# Reshaping a minibinder against a Thermotogota anti-sigma factor antagonist

The starting design was an 83-residue helical minibinder that lay against an anti-sigma factor antagonist from Thermotogota, mainly through its second and third helices and the loop between them. All structures and effects described here came from computer prediction, and none was confirmed by experiment.

Target sequence (possibly a single domain of the protein): MLKVNEENGWSIVHMQDELDMSNSNQFKEEVIRVLIENGKTHVALDFSSLEYIDSSGLGTVVSLHKRCKMNGGKLVIFGISQTLLKLFKLTSLDKALNLYEHKEAVFGSGKQ

Starting binder: SELSEEEIREEIEEIFREISRSASRAAEKKGSPELARLASIYAFGARLAEDEEFSFDSKEDLEELRALAEEEREEIRELLAEQ

Folding the sequences together gives this model.
Amino acid sequence: MLKVNEENGWSIVHMQDELDMSNSNQFKEEVIRVLIENGKTHVALDFSSLEYIDSSGLGTVVSLHKRCKMNGGKLVIFGISQTLLKLFKLTSLDKALNLYEHKEAVFGSGKQ
Amino acid sequence: SELSEEEIREEIEEIFREISRSASRAAEKKGSPELARLASIYAFGARLAEDEEFSFDSKEDLEELRALAEEEREEIRELLAEQ
Repeated sequence: MLKVNEENGWSIVHMQDELDMSNSNQFKEEVIRVLIENGKTHVALDFSSLEYIDSSGLGTVVSLHKRCKMNGGKLVIFGISQTLLKLFKLTSLDKALNLYEHKEAVFGSGKQ
Repeated sequence: SELSEEEIREEIEEIFREISRSASRAAEKKGSPELARLASIYAFGARLAEDEEFSFDSKEDLEELRALAEEEREEIRELLAEQ
């Protein structure tokens, strides 16, 4: 079940502790159906509780980024741990995606 | 004399695939789920490096990524030597 709240024009998705092969496809389908197909194309992923991600999870994040952009919106991520940030840097996702340290930085970028 | 952006991307792809294969072999030999995950991450990175839809901002960013990939290759070699 997708944990989401709306704030300042963003749909904030609160990630659980893992995003991997067991749940990443379902997560992607829920975000598309619940948010993007309902016109919610400014999506912020809250990584604060995320402890584990694998290649399926990374692929899902990239896919959702592309989907939001294609629909005139934007995907951002905040609250990423140093351990996971290293994985993003190894694949250049830190340069290709919109990463913020805290939720407040997201609101400054997307308020209007 | 210098490499094109496409040539740099090919080098990054090859480095990531080398790391992935080495980690995969070690994961199989040691029965290590962590090494298997690492192999999978680098395989994803290799696919991303060749993805035409996934643009990098500049040639400088690509050169920086190559240097990082070379560093990671050495780190993985050291990790495998310790096991």

On binder helix 2, R37 met target Y52 and I53, while I41, F44 and L48 covered a hydrophobic surface including target L58, L87 and L93. Binder F54 reached from the loop to target V62, L93 and A96. Helix 3 rested against target L90 and S92, and acidic binder residues paired with target K66 and K95.

## 1. E75Y

Replacing binder E75 with tyrosine was predicted to improve binding. Neither side chain at this helix 3 position kept a stable contact with the target, but nearby binder E72 gained a salt bridge to target K86. The benefit may therefore have been indirect, perhaps because removing a neighbouring negative charge changed how E72 sat. This variant became the running best.

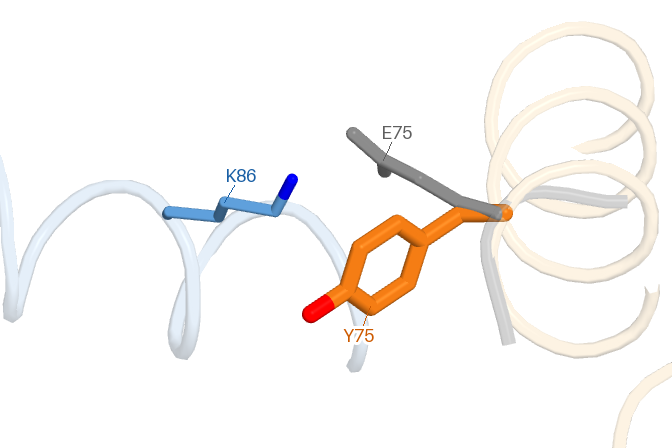
E75Y near target K86, with the old side chain in gray, the new one in orange and target residues in blue. These views use one predicted model apiece and draw its polar contacts as dashes; the text goes by what most predictions agree on, which may be fewer bonds.

## 2. R37M

With R37M, computed binding went down sharply. The arginine, on binder helix 2, had lain against target Y52 and hydrogen-bonded to the backbone of target I53. With methionine, the complex could not be modelled reliably. Methionine is long and flexible but cannot donate that hydrogen bond, which suggested that arginine's polar tip mattered. The replacement was dropped.

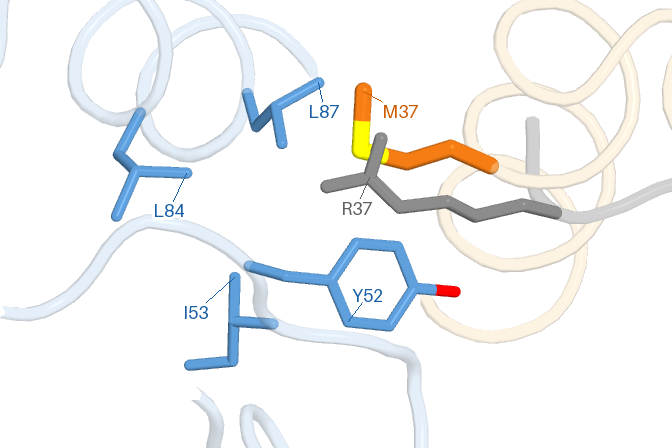
R37M with target Y52, I53, L84 and L87.

## 3. F16V

F16V left predicted binding about the same. The phenylalanine reached from binder helix 1 to target L90, which the shorter valine only grazed. Other contacts shifted both ways: binder Y42 gained target T91, for example, while binder D51 lost its salt bridge to target K66. The large ring seemed dispensable, but the running best did not change.

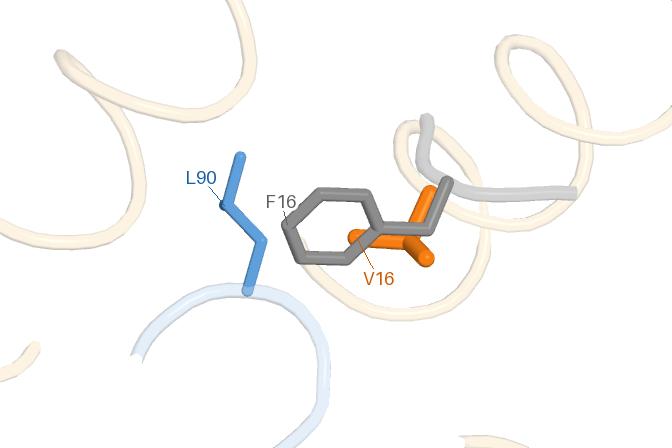
F16V beside target L90, with the old binder superimposed on the new pose.

## 4. I41M

The I41M variant was predicted to bind much worse and was set aside. On binder helix 2, methionine kept isoleucine's contacts with target L58 and L87 and added target S55. Elsewhere, however, binder F16 lost target L90, binder L68 lost target K89, and the bridge from binder E72 to target K86 disappeared. The longer side chain may have changed the seating of the whole binder, at a cost far from the replacement itself.

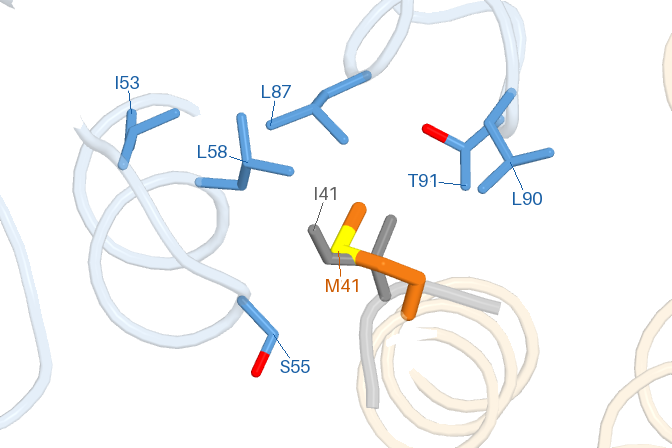
I41M among target I53, S55, L58, L87, L90 and T91.

## 5. F44Q

F44Q was expected to hurt badly. The phenylalanine on binder helix 2 had covered target L58, G59 and T91, and the glutamine variant had no dependable placement on the target. A polar amide is costly to bury without hydrogen-bond partners, so this largely nonpolar patch probably needed a hydrophobic side chain. Phenylalanine stayed in the running best.

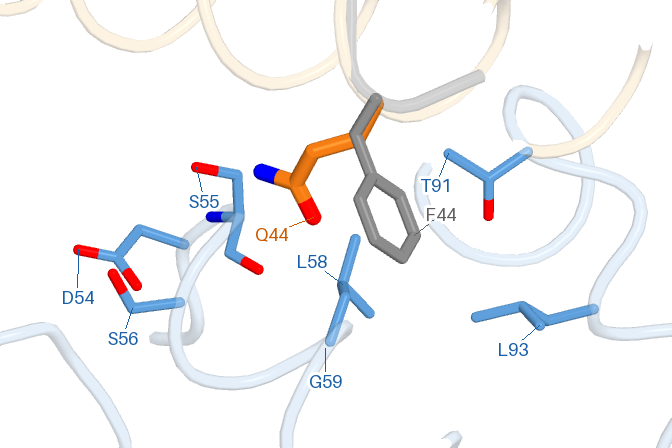
F44Q near target L58, G59 and T91, with the variant superimposed on the earlier design's pose.

## 6. R37S

Computed binding fell steeply with R37S, and the variant was discarded. Its position on the target was too uncertain to read contacts from. Serine can donate a hydrogen bond, but it is probably too short to reach the target I53 backbone or cover target Y52. Together with the methionine result, this suggested that binder position 37 needed both reach and a suitable polar end.

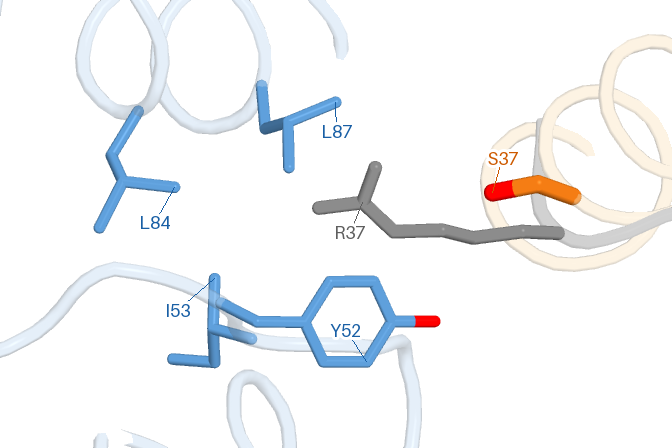
R37S with target Y52, I53, L84 and L87.

## 7. F54G

Changing binder F54 to glycine was predicted to weaken binding. In the running best, this loop phenylalanine lay against target V62, H65 and A96. Glycine made no lasting contact, and neighbouring binder E53 also lost touch with target K66. Removing the side chain entirely probably uncovered the patch and loosened the loop, and the change was not kept.

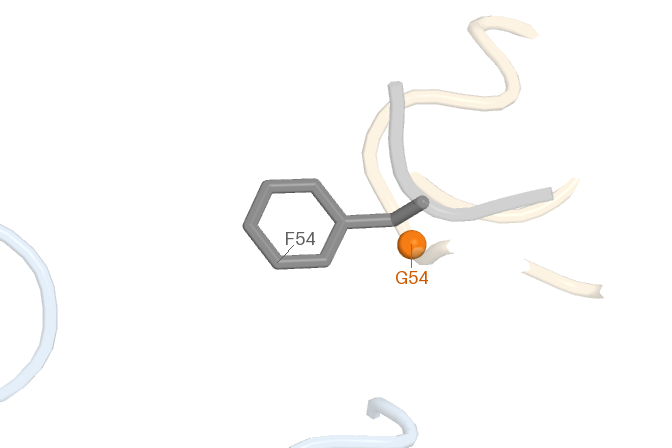
F54G, with the old binder superimposed on the new pose and no target residue close enough to be drawn.

## 8. L68Y

L68Y was expected to hurt. Leucine on binder helix 3 had rested on target K89 and L90, whereas tyrosine merely brushed K89. Binder R37 gained a hydrogen bond to target Y52, but binder F16 lost target L90 and binder E72 lost its bridge to target K86. The bulky ring apparently fitted this corner less well, so leucine remained.

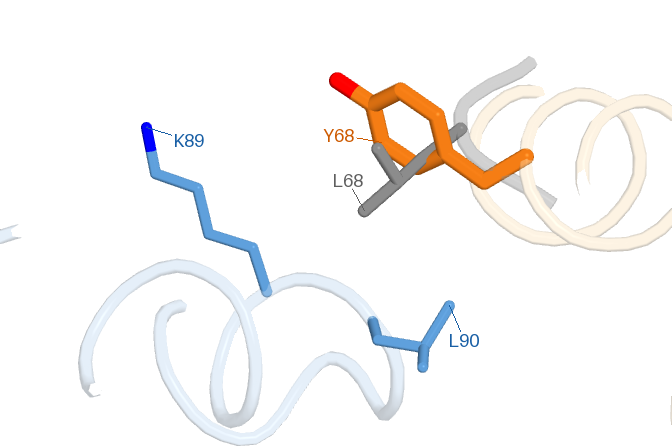
L68Y beside target K89 and L90.

## 9. F16I, R37E and Y42I

Together, F16I, R37E and Y42I sent computed binding far down, and none was kept. Binder F16 had contacted target L90, and binder Y42 had touched it lightly. No trustworthy complex emerged for the variant. Glutamate reversed the charge at binder position 37 and could not supply arginine's hydrogen bond to target I53. That made it a plausible cause, although the three effects could not be separated.

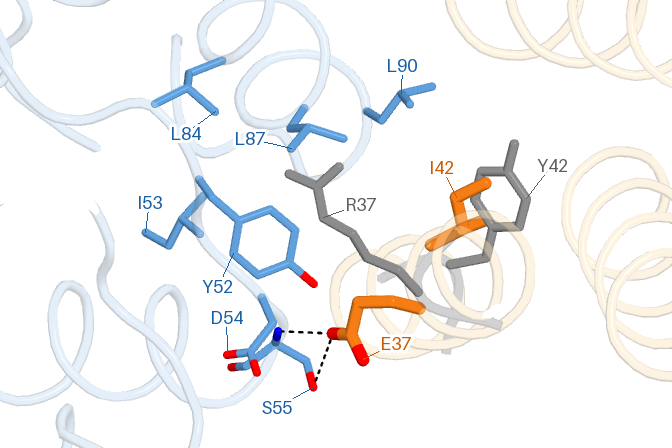
R37E and Y42I, with target residues including Y52, I53, L87 and L90.

## 10. L38I

The L38I variant was predicted to bind worse and was not carried forward. Leucine on binder helix 2 had only skimmed target L87. Isoleucine lost even that, and binder L68 came away from target K89. These small changes explained little, though isoleucine branches closer to the backbone and may have sat less comfortably in the helix.

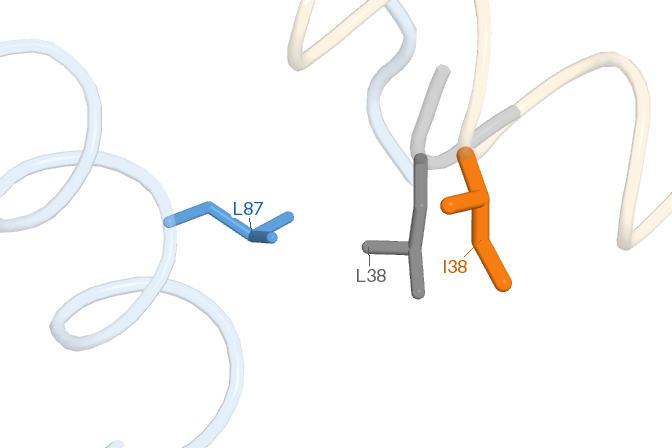
L38I beside target L87.

## 11. E72Y

Computed binding went down with E72Y. Glutamate on binder helix 3 had formed a salt bridge with target K86 and leaned on target L90, and tyrosine did neither. Binder L68 also lost target K89 and L90. The charge pair had probably helped hold this stretch of helix against the target, and the running best kept its glutamate.

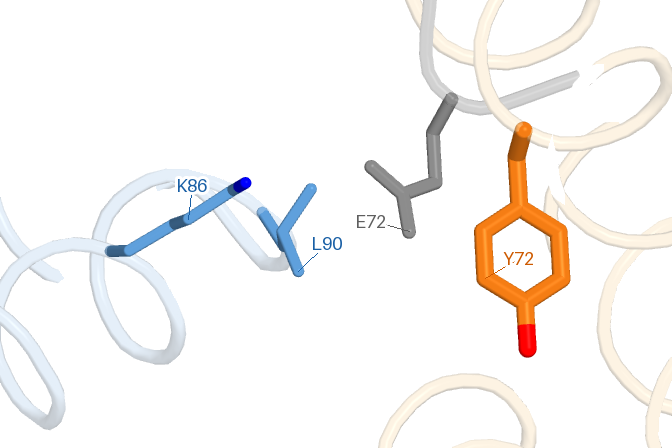
E72Y with target K86 and L90.

## 12. I41L

I41L was expected to hurt severely and was rejected. Binder I41 had nestled against target L58 and L87, but with leucine the binder could not be placed with any certainty. The two residues have the same size and similar hydrophobicity. As with methionine, the likely problem was shape: this site seemed to suit isoleucine's branch next to the backbone.

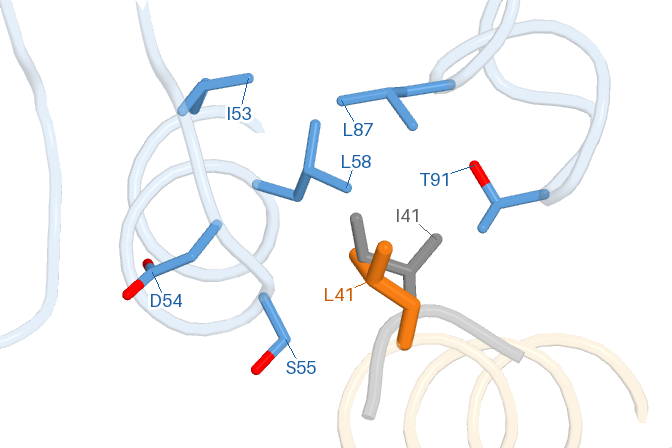
I41L among target I53, D54, S55, L58, L87 and T91.

## 13. R37K, E53K and E64D

The variant combining R37K, E53K and E64D was predicted to bind far worse, so it was dropped. No reliable binding arrangement emerged, and any of the changes could have contributed. Lysine at binder position 37 kept the charge but lacked arginine's flat, hydrogen-bonding end group. Binder E53K put a positive charge where glutamate had touched target K66, and binder E64D shortened a salt-bridge partner of target K95.

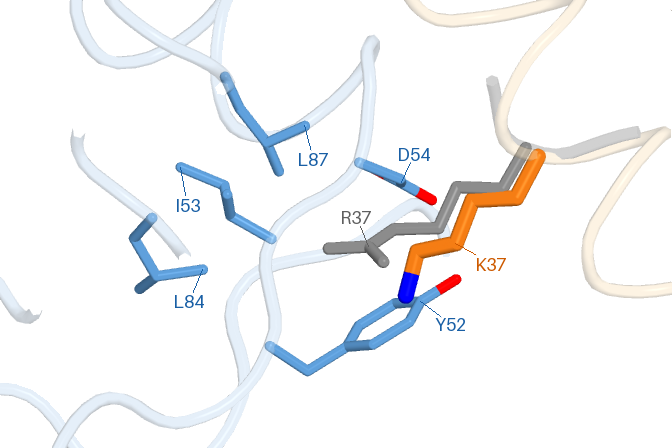
R37K near target Y52, I53 and D54, with the variant superimposed on the earlier design's pose.

## 14. F44L

With F44L, computed binding went up sharply. Leucine kept phenylalanine's contacts with target L58 and T91 and gave up target G59. Binder I41 gained target S55 and L90, and binder F54 gained target S92, although binder L48 lost target L93. Unlike glutamine, leucine preserved the nonpolar surface, and its smaller size may have let helix 2 settle more closely. The variant, which also carried E75Y, became the running best.

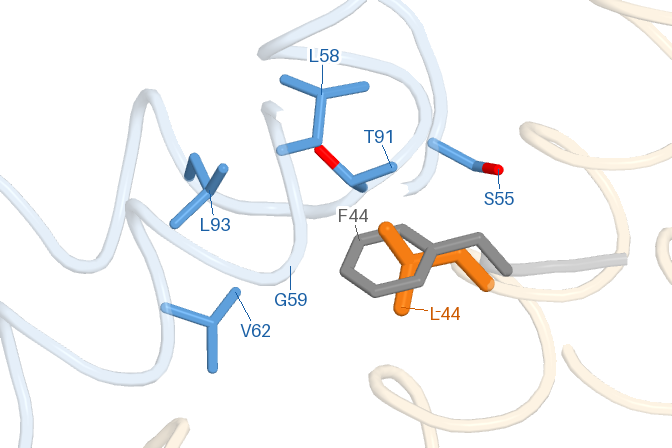
F44L among target S55, L58, G59, V62, T91 and L93.

## 15. L68K

L68K was expected to hurt greatly. Lysine retained leucine's contacts with target K89 and L90 and even added a hydrogen bond to the K89 backbone. However, binder F16 lost target L90, and binder L44 and L48 lost target T91, with gains elsewhere apparently not compensating. A positive charge near target K86 and K89 may have been unfavorable too. The replacement was not kept.

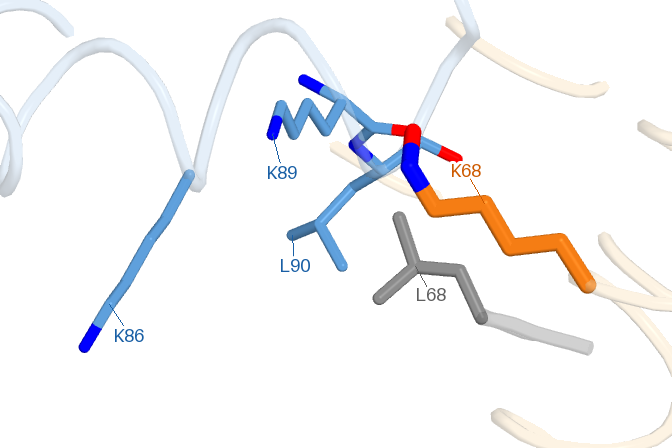
L68K with target K86, K89 and L90.

## 16. R37I, S40T and E53W

Computed binding dropped heavily when R37I, S40T and E53W were combined, and the running best stood. Binder S40 had lightly touched target S55, and binder E53 had lain against target K66. The variant's placement was too doubtful to show new contacts. Losing binder R37's hydrogen bond to target I53 would fit the earlier results, but the added bulk at the other positions could also have mattered.

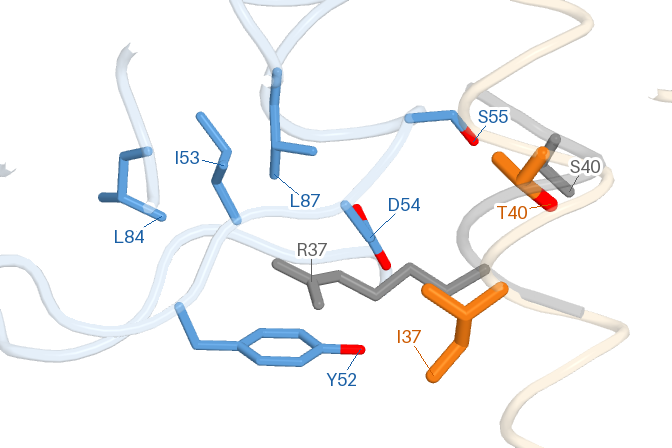
R37I and S40T near target Y52, I53, D54 and S55, with the variant superimposed on the earlier design's pose.

## 17. I41Y, L48Y and E72D

A variant with I41Y, L48Y and E72D was predicted to bind much worse and was abandoned. Binder Y41 kept target L87 and reached T83, but lost S55, L58 and L90. Binder Y48 kept target T91 and traded V62 for L58 and L93. Binder D72 still paired with target K86 but no longer touched L90. Binder R37 also lost both target Y52 and I53. The larger rings may have pushed helix 2 out of position, though no single replacement could be blamed.

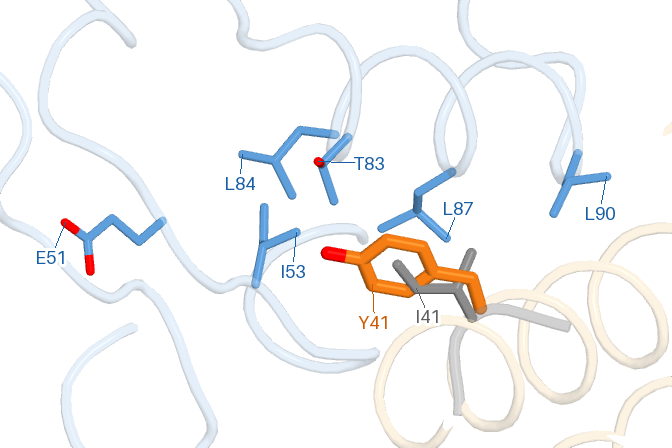
I41Y near target I53, T83, L87 and L90, with the old binder superimposed on the new pose.

## 18. G45V, F54V and F56P

The combination of G45V, F54V and F56P was expected to help, and it became the running best. On binder helix 2, valine rested against target L90 and T91, which G45 had only grazed. In the binder loop, V54 made only light contact with target V62, S92, L93 and A96, where phenylalanine had sat firmly. Binder P56 kept target S92 but lost K95.

Filling the space at position 45 may have offset the lighter loop contacts, and proline may have stiffened the loop. None of the three was tried alone, so the gain belonged to the set.

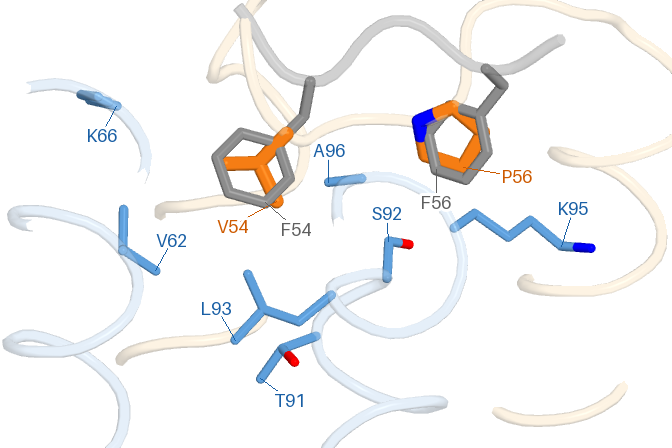
F54V and F56P with target V62, K66, T91, S92, L93, K95 and A96.

The best design overall carried F44L, G45V, F54V, F56P and E75Y. It was predicted to bind far better than the start, and its interface was modelled with confidence.

Final binder: SELSEEEIREEIEEIFREISRSASRAAEKKGSPELARLASIYALVARLAEDEEVSPDSKEDLEELRALAEEEREYIRELLAEQ

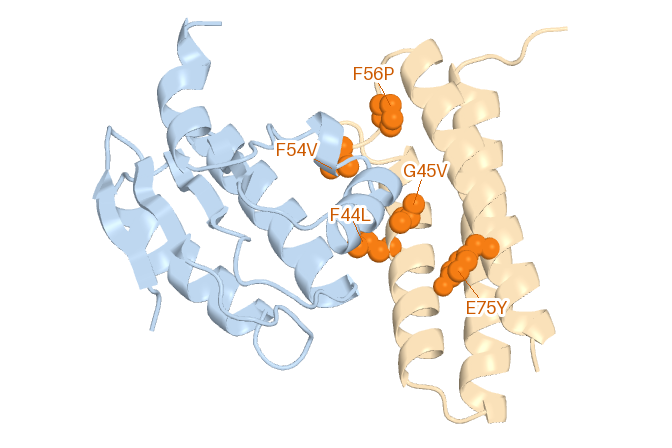
The final complex, with the target in pale blue, the binder in pale orange and side chains that differ from the start as orange spheres.

The predictions favored a closely fitted aliphatic face on binder helix 2: isoleucine at 41 against target L58 and L87, and leucine at 44 against target S55 and L58. In the best design, binder V45 and L48 extended that face over target L90, T91 and V62. At one edge, they favored arginine at binder position 37, lying on target Y52 and hydrogen-bonding to the I53 backbone. On helix 3, they favored leucine at 68 beside target K89 and glutamate at 72 facing target K86, with tyrosine at 75 apparently helping indirectly. Binder D51, D61 and E64 supplied further acidic partners for target K66 and K95.

The changes to avoid, by these predictions, were replacing binder R37, altering the branching at 38 or 41, putting a polar amide at 44, stripping 54 down to glycine, and placing tyrosine or lysine at 68 or tyrosine at 72.